Researcher: The target is the ribonuclease P protein component from Candidatus Yanofskybacteria, with this sequence: MALPVSHRLQKELDFKNTLKTGRTVRGDFLFLKFLPKTGISRFGISVTMKVSKKATVRNRIRRILSEIIRINVLPKVGGYDTVVVVIRNGLQDIGRMEQDLVRAFQQAGII

The starting design is an 82-residue minibinder: SSNVILILIVPAYIELLVHMPRPEKEEEDLQILRELLEGVVRPEDVIEDIKFAESLEPKSEEQKRVKEKIIEIAKERLKKLQ

Predicted starting complex, target first:
């Protein structure tokens, strides 16, 4: 269900480097920051408090996006660190949020 | 930890707005910036956001106009913190 630990971008420094120096692709609910790297791809998901002040809602969005990445992105990708920054609540239309994320990865050339 | 991530997200979003403006959704996009900045509580962090925005080089009149609006918004936030 969740991303394997080896594909998670968890260290603060790695998040910071990706956000500061990564290339950008824009979606409706989110944007991507991404950097090429050697080795396997890793992913981080940041859901801003602007989306919801409720941690349970933010965690639900993280889980949904993690699953979308695991199913649709991970099998097709190598060599990128990516941070997904969520700026709008997509829970009212999960299908649109999923399409938005997948299209953003396609536009980045990651898949 | 959470405030560190927001400090990094604001300049990333500023760069997005300047380089990929959406004229038909400009006010919506700028309002998101205002809301993100409300989470930035240290004046020195807002000062760094202003400096970063000023360093961006617009390639069109539209990008220049959006850059100017972003700087105005960030300066307004800075005034509220001082």
């Amino acid at each position: 269900m969740a991303l394997p630990v080896s594909h998670r971008l968890q260290k603060e420094l790695d998040f910071k480097n990706t956000l500061k120096t990564g290339r950008t692709v824009r979606g409706d609910f989110l944007f991507l920051k991404f950097l090429p790297k050697t080795g396997i791809s890793r992913f981080g998901i940041s859901v801003t408090m602007k989306v919801s002040k409720k941690a349970t809602v933010r965690n639900r969005i993280r889980r949904i996006l993690s699953e979308i990445i695991r199913i649709n992105v991970l099998p097709k990708v190598g060599g990128y660190d990516t941070v997904v920054v969520v700026i709008r609540n997509g829970l009212q239309d999960i299908g649109r949020m999923e399409q938005d994320l997948v299209r953003a990865f396609q536009q980045a050339g990651i898949i | 930890s959470s405030n560190v991530i927001l400090i990094l997200i604001v300049p990333a979003y500023i760069e997005l707005l300047v380089h990929m403006p959406r004229p038909e959704k400009e006010e919506e996009d700028l309002q998101i910036l205002r809301e993100l900045l409300e989470g930035v509580v240290r004046p020195e962090d807002v000062i760094e956001d202003i400096k970063f925005a000023e360093s961006l080089e617009p390639k069109s009149e539209e990008q220049k106009r959006v850059k100017e609006k972003i700087i105005e918004i960030a300066k307004e936030r800075l005034k509220k913190l001082q």

Modeller: All structures and binding outcomes here are computed predictions, not measurements.

Researcher: What does the binder mutation L8→N do?

Modeller: L8, in helix 1, rests against the target's K16, L19 and K20. The mutant ranks better and becomes the template, the design that later mutants are built on and compared with. N8 has no lasting contact, but the binder repositions: its I7 meets target F15 and K16, and its I5 meets target E12, while its R22 loses a salt bridge to target D28. The benefit may come from this new seating.

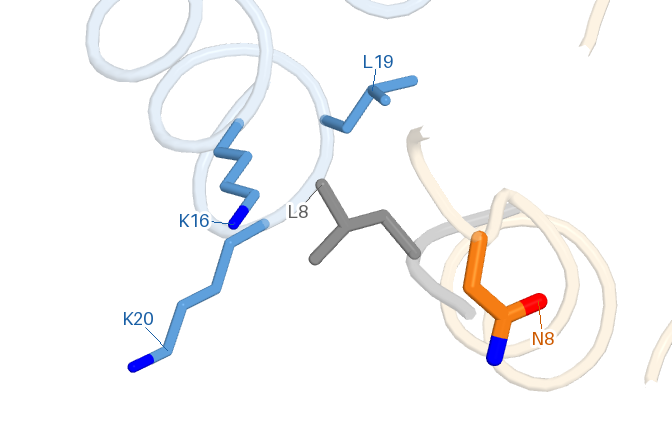
L8→N near target K16, L19 and K20, with the old side chain in gray, the new one in orange and target residues in blue. These views use one predicted model apiece and draw its polar contacts as dashes; the text follows the consensus of the predictions, so the two can differ.

Researcher: And L16→W, further along that helix?

Modeller: L16 lies on the target's strand residues T24, R26 and F31. With tryptophan, the design ranks far worse. No reliable bound arrangement emerges, perhaps because the large rings do not fit where leucine did.

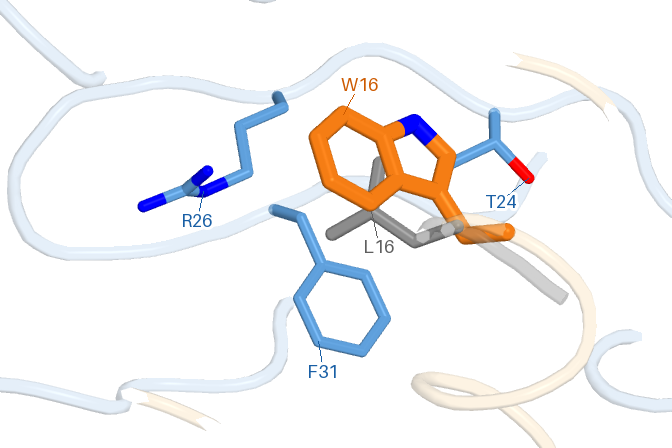
L16→W beside target T24, R26 and F31.

Researcher: What about L6→Y?

Modeller: L6, also in helix 1, makes no consistent contact with the target. The ranking is essentially unchanged, so leucine stays. Tyrosine finds no partner either, suggesting that this position lies outside the binding face.

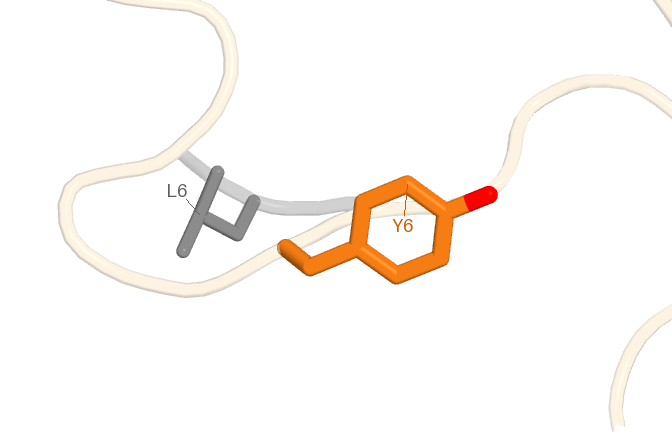
L6→Y, with no target residue close enough to draw.

Researcher: How does its neighbour respond to I7→S?

Modeller: In the template, I7 nestles among target E12, F15, K16 and L19. This mutant is far less likely to bind, by the model. Serine only grazes the last three, and binder I5 loses target F15. A small polar side chain probably cannot cover this partly hydrophobic helix face.

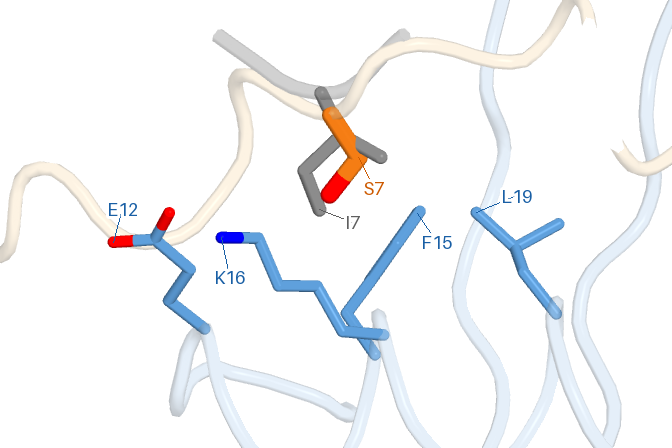
I7→S with target E12, F15, K16 and L19.

Researcher: What happens at the N-terminus with S1→W?

Modeller: S1 just brushes target R62. The mutant underperforms in silico. Tryptophan settles against target Q10 and F15, and the binder moves. Its V4 and N8 gain contacts, but I5 leaves target E12 and I7 leaves target F15 and K16. The new packing seems not to repay what it displaces.

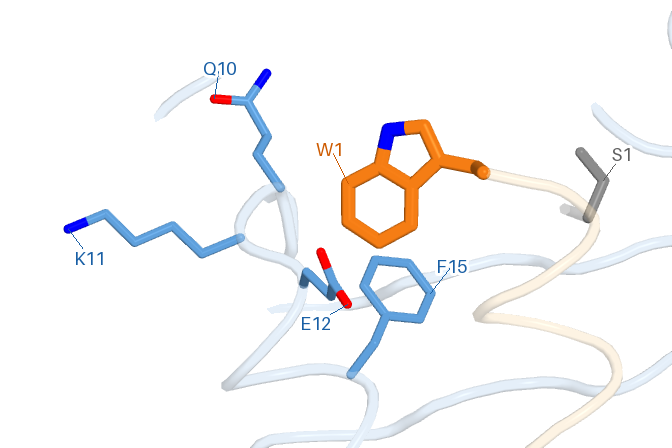
S1→W near target Q10, K11, E12 and F15, with the old binder laid onto the new pose.

Researcher: Back at binder position 16, what does L16→Y give?

Modeller: The leucine again starts against target T24, R26 and F31, and the mutant ranks far worse. As with tryptophan, the model cannot place the binder with confidence. Both results suggest a site that suits a branched aliphatic side chain better than a bulky aromatic one.

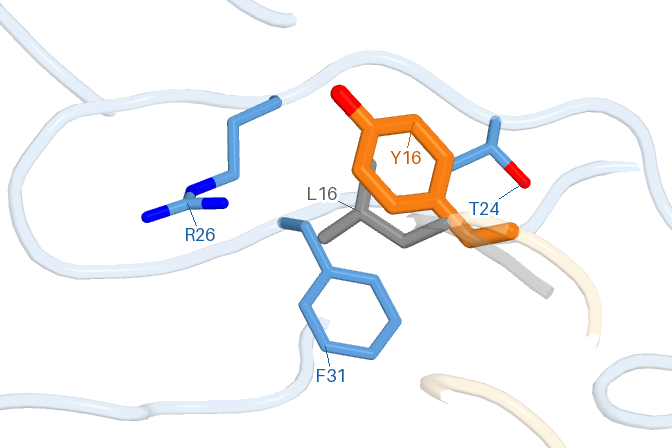
L16→Y beside target T24, R26 and F31.

Researcher: In helix 2, what about L36→Q?

Modeller: L36 leans on T48, in a target loop. Glutamine makes the design less likely to bind, by the model. It hydrogen-bonds to T48, and binder Y13 reaches target I87, but binder I7 loses target K16 and binder I9 loses T48. One hydrogen bond may be poor compensation for burying an amide and giving up nonpolar packing.

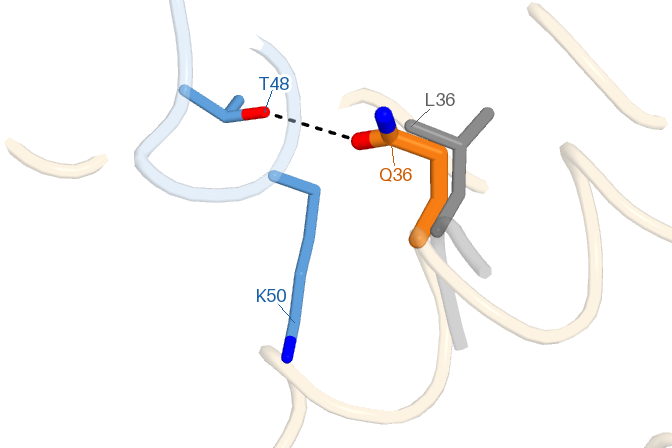
L36→Q with target T48 and K50.

Researcher: And L36→F?

Modeller: This replaces the same leucine on target T48, and it ranks worse too. The ring lies against target K50 and I87 instead. Binder Y13 again gains I87, but binder I32 loses K50 and binder I5 loses target F15. Leucine's shape apparently matters here as well as its hydrophobicity.

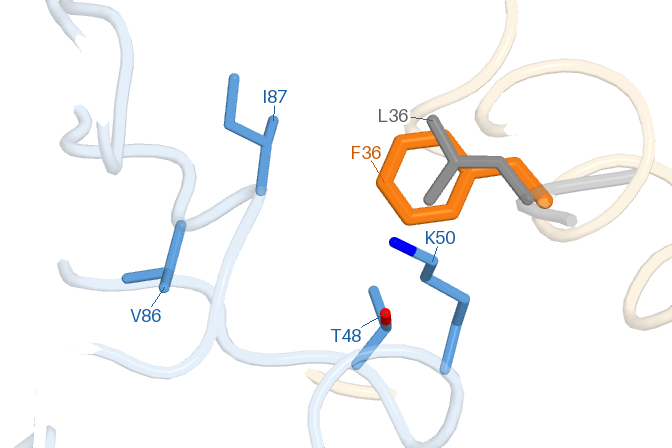
L36→F with target T48, K50, V86 and I87.

Researcher: What does V4→Q do?

Modeller: V4, early in helix 1, touches target R62. The mutant performs about as well as the template in silico and is not kept. The binder shifts, bringing glutamine against target E12, while binder I5 loses E12 and both I5 and I7 lose target F15. The contacts do not explain why those losses cost so little.

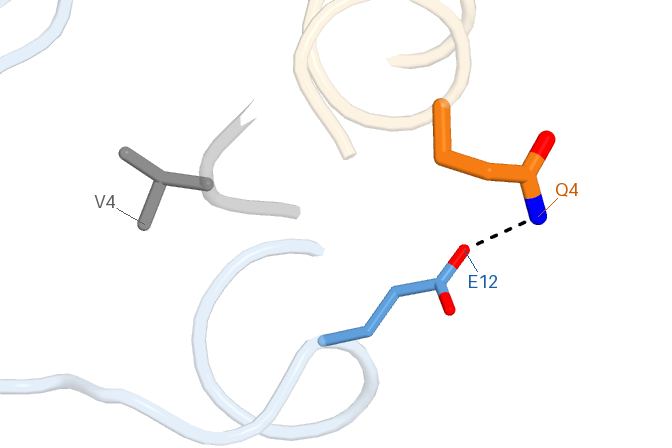
V4→Q near target E12, with the old binder laid onto the new pose.

Researcher: And Q63→E, over in helix 4?

Modeller: Q63 has no regular partner on the target. The mutant outperforms the template in silico and replaces it. Glutamate makes no steady contact either, though binder I9 now reaches target L19. Extra negative charge might suit a target so rich in lysine and arginine, but that is conjecture.

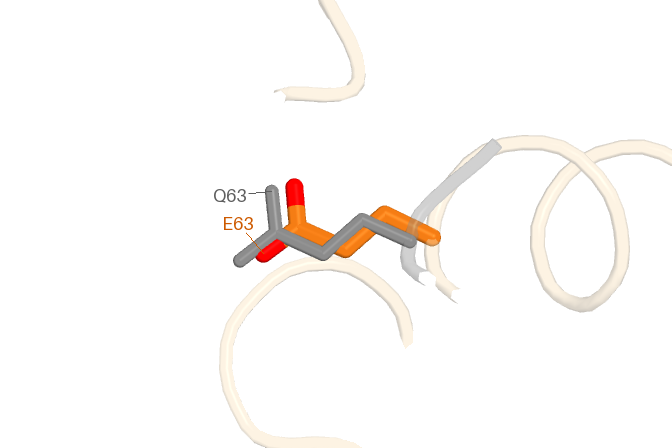
Q63→E, with no target residue near enough to show.

Researcher: How about A12→D?

Modeller: A12, in helix 1, sits against the ring of target F31. Aspartate ranks far worse. The prediction yields no dependable complex, plausibly because a larger, charged group would have to shed its water to fit against a nonpolar surface.

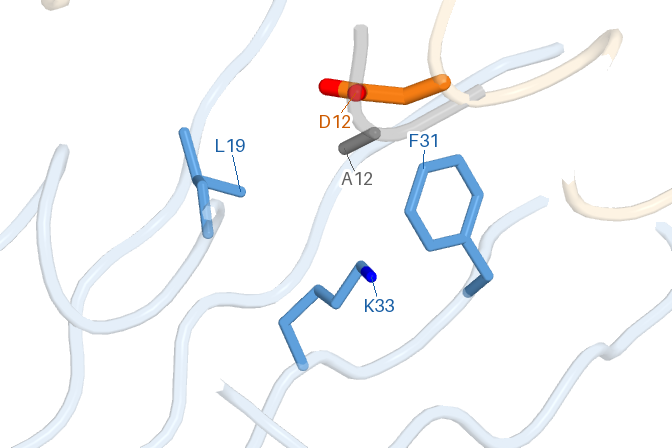
A12→D with target L19, F31 and K33.

Researcher: What comes of G39→F?

Modeller: G39, in helix 2, has no side chain and no stable contact with the target. By the model, this mutant is more likely to bind, and it becomes the template. The binder adjusts its position, and the ring lies against target M49, K50 and K53. Methionine and the hydrocarbon stems of the lysines probably offer nonpolar surface that glycine left unused.

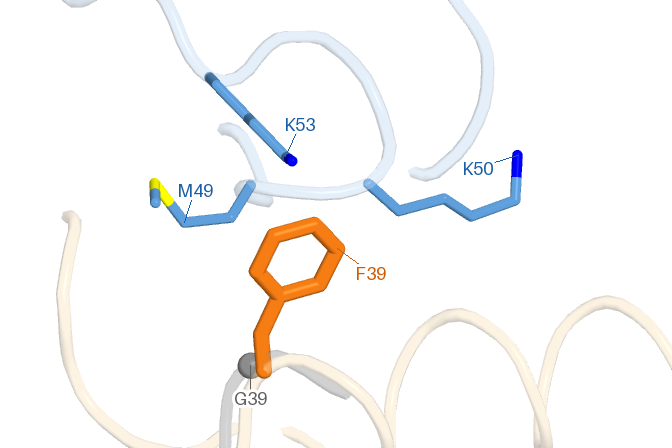
G39→F beside target M49, K50 and K53.

Researcher: And H19→N?

Modeller: Binder H19, late in helix 1, does not steadily engage the target. The ranking hardly moves, and histidine is retained. Asparagine also stays clear, so the interface probably has little use for either.

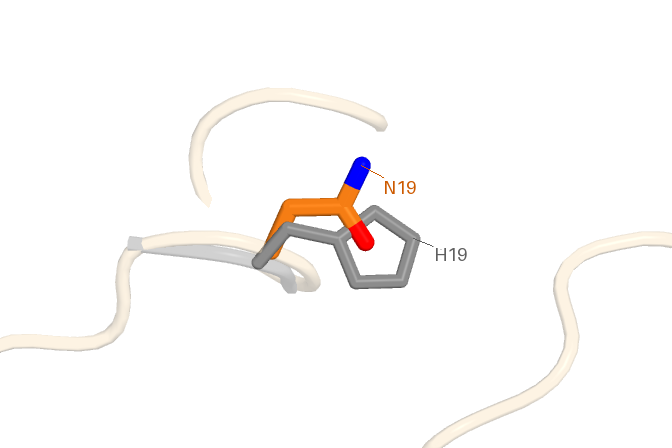
H19→N, with no target residue within drawing range.

Researcher: What does L6→M do?

Modeller: In this template, L6 makes only glancing contact with target R58. The mutant ranks about level, so the template stands. Methionine forms no lasting contact, which agrees with the tyrosine result: this position seems tolerant.

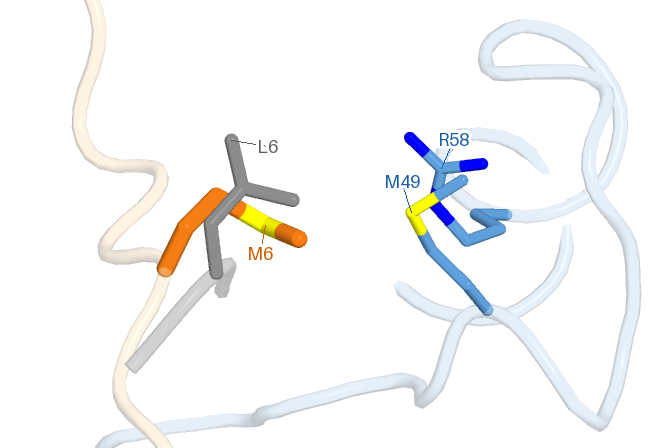
L6→M with target M49 and R58.

Researcher: What about P11→K?

Modeller: P11 sits within helix 1, without a consistent target contact. The lysine mutant ranks better and is carried forward. The new side chain has no partner either, but the binder reseats: I5 gains target E12 and F15, and N8 gains target L19, while I7 leaves F15. Proline lacks the backbone NH that a helix uses for hydrogen bonding, so removing it may let this helix lie more favorably.

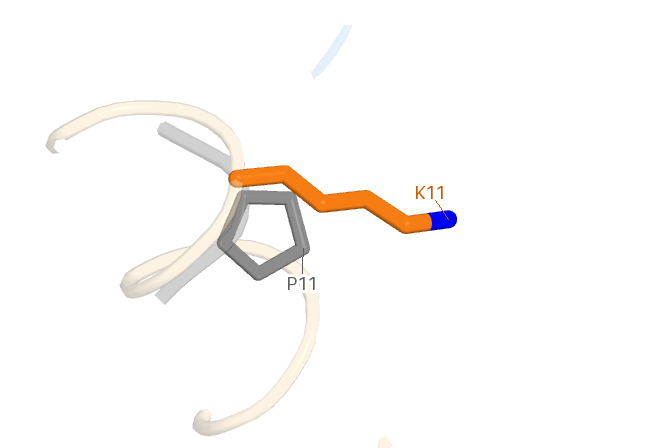
P11→K, with no target residue close enough to appear.

Researcher: And I9→M?

Modeller: I9, in helix 1, fits against target L19, T48 and V85. Methionine underperforms in silico and is dropped. It keeps all three contacts and adds target S46, but binder F39 loses target K53. The longer, more flexible side chain may fit less snugly and disturb the seating of helix 2.

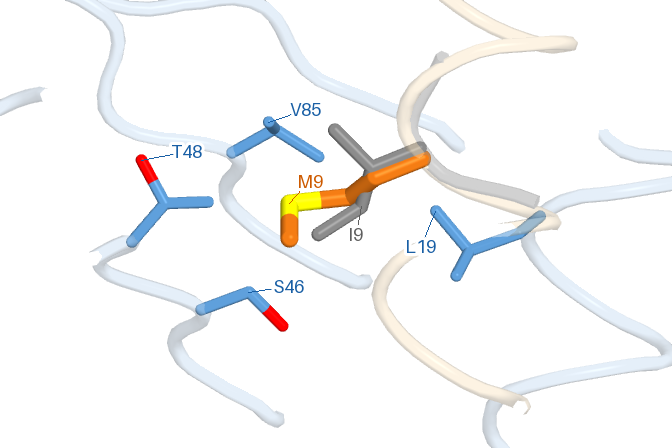
I9→M among target L19, S46, T48 and V85.

Researcher: Which design comes out best overall?

Modeller: The one combining L8→N, Q63→E, G39→F and P11→K. It ranks far better than the starting design, and its interface is predicted with confidence. Its sequence is: SSNVILINIVKAYIELLVHMPRPEKEEEDLQILRELLEFVVRPEDVIEDIKFAESLEPKSEEEKRVKEKIIEIAKERLKKLQ

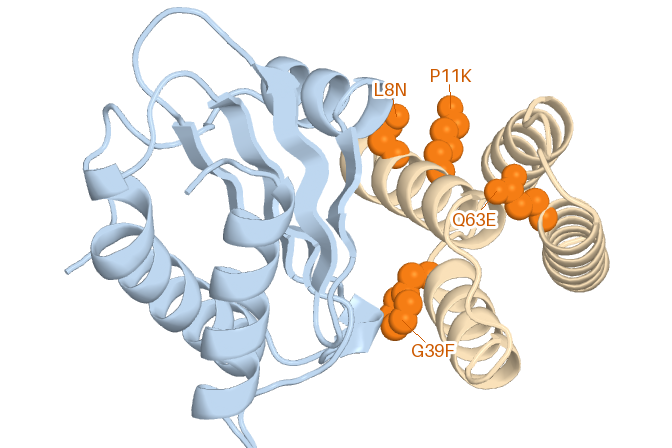
The whole final complex, with the target in pale blue, the binder in pale orange and the side chains that differ from the start as orange spheres.

Researcher: So what does this target want from a binder?

Modeller: The predictions favor a largely nonpolar face on helix 1, with I5 on target E12 and F15, and I9 on target L19, T48 and V85. Around target F31, they favor small A12 and aliphatic L16, with Y13 alongside. Binder I7 needed its hydrophobic bulk in an earlier pose, though it has no steady contact in the final one. On helix 2, they favor L36 on target T48 and an aromatic F39 on target M49, K50 and K53.

Binder E15, D29 and E35 form modelled salt bridges with target K33, R26 and K50 respectively, and M20 makes a backbone hydrogen bond with R26, although none of these positions was varied. Less directly, the predictions prefer asparagine at 8, lysine over proline at 11 and glutamate at 63, while positions 4, 6 and 19 tolerate the substitutions tried.

Above all, they argue against aromatics at binder position 16, aspartate at 12 and serine at 7. They also disfavor tryptophan at 1, methionine at 9 and glutamine or phenylalanine at 36, where new contacts come at the expense of existing packing.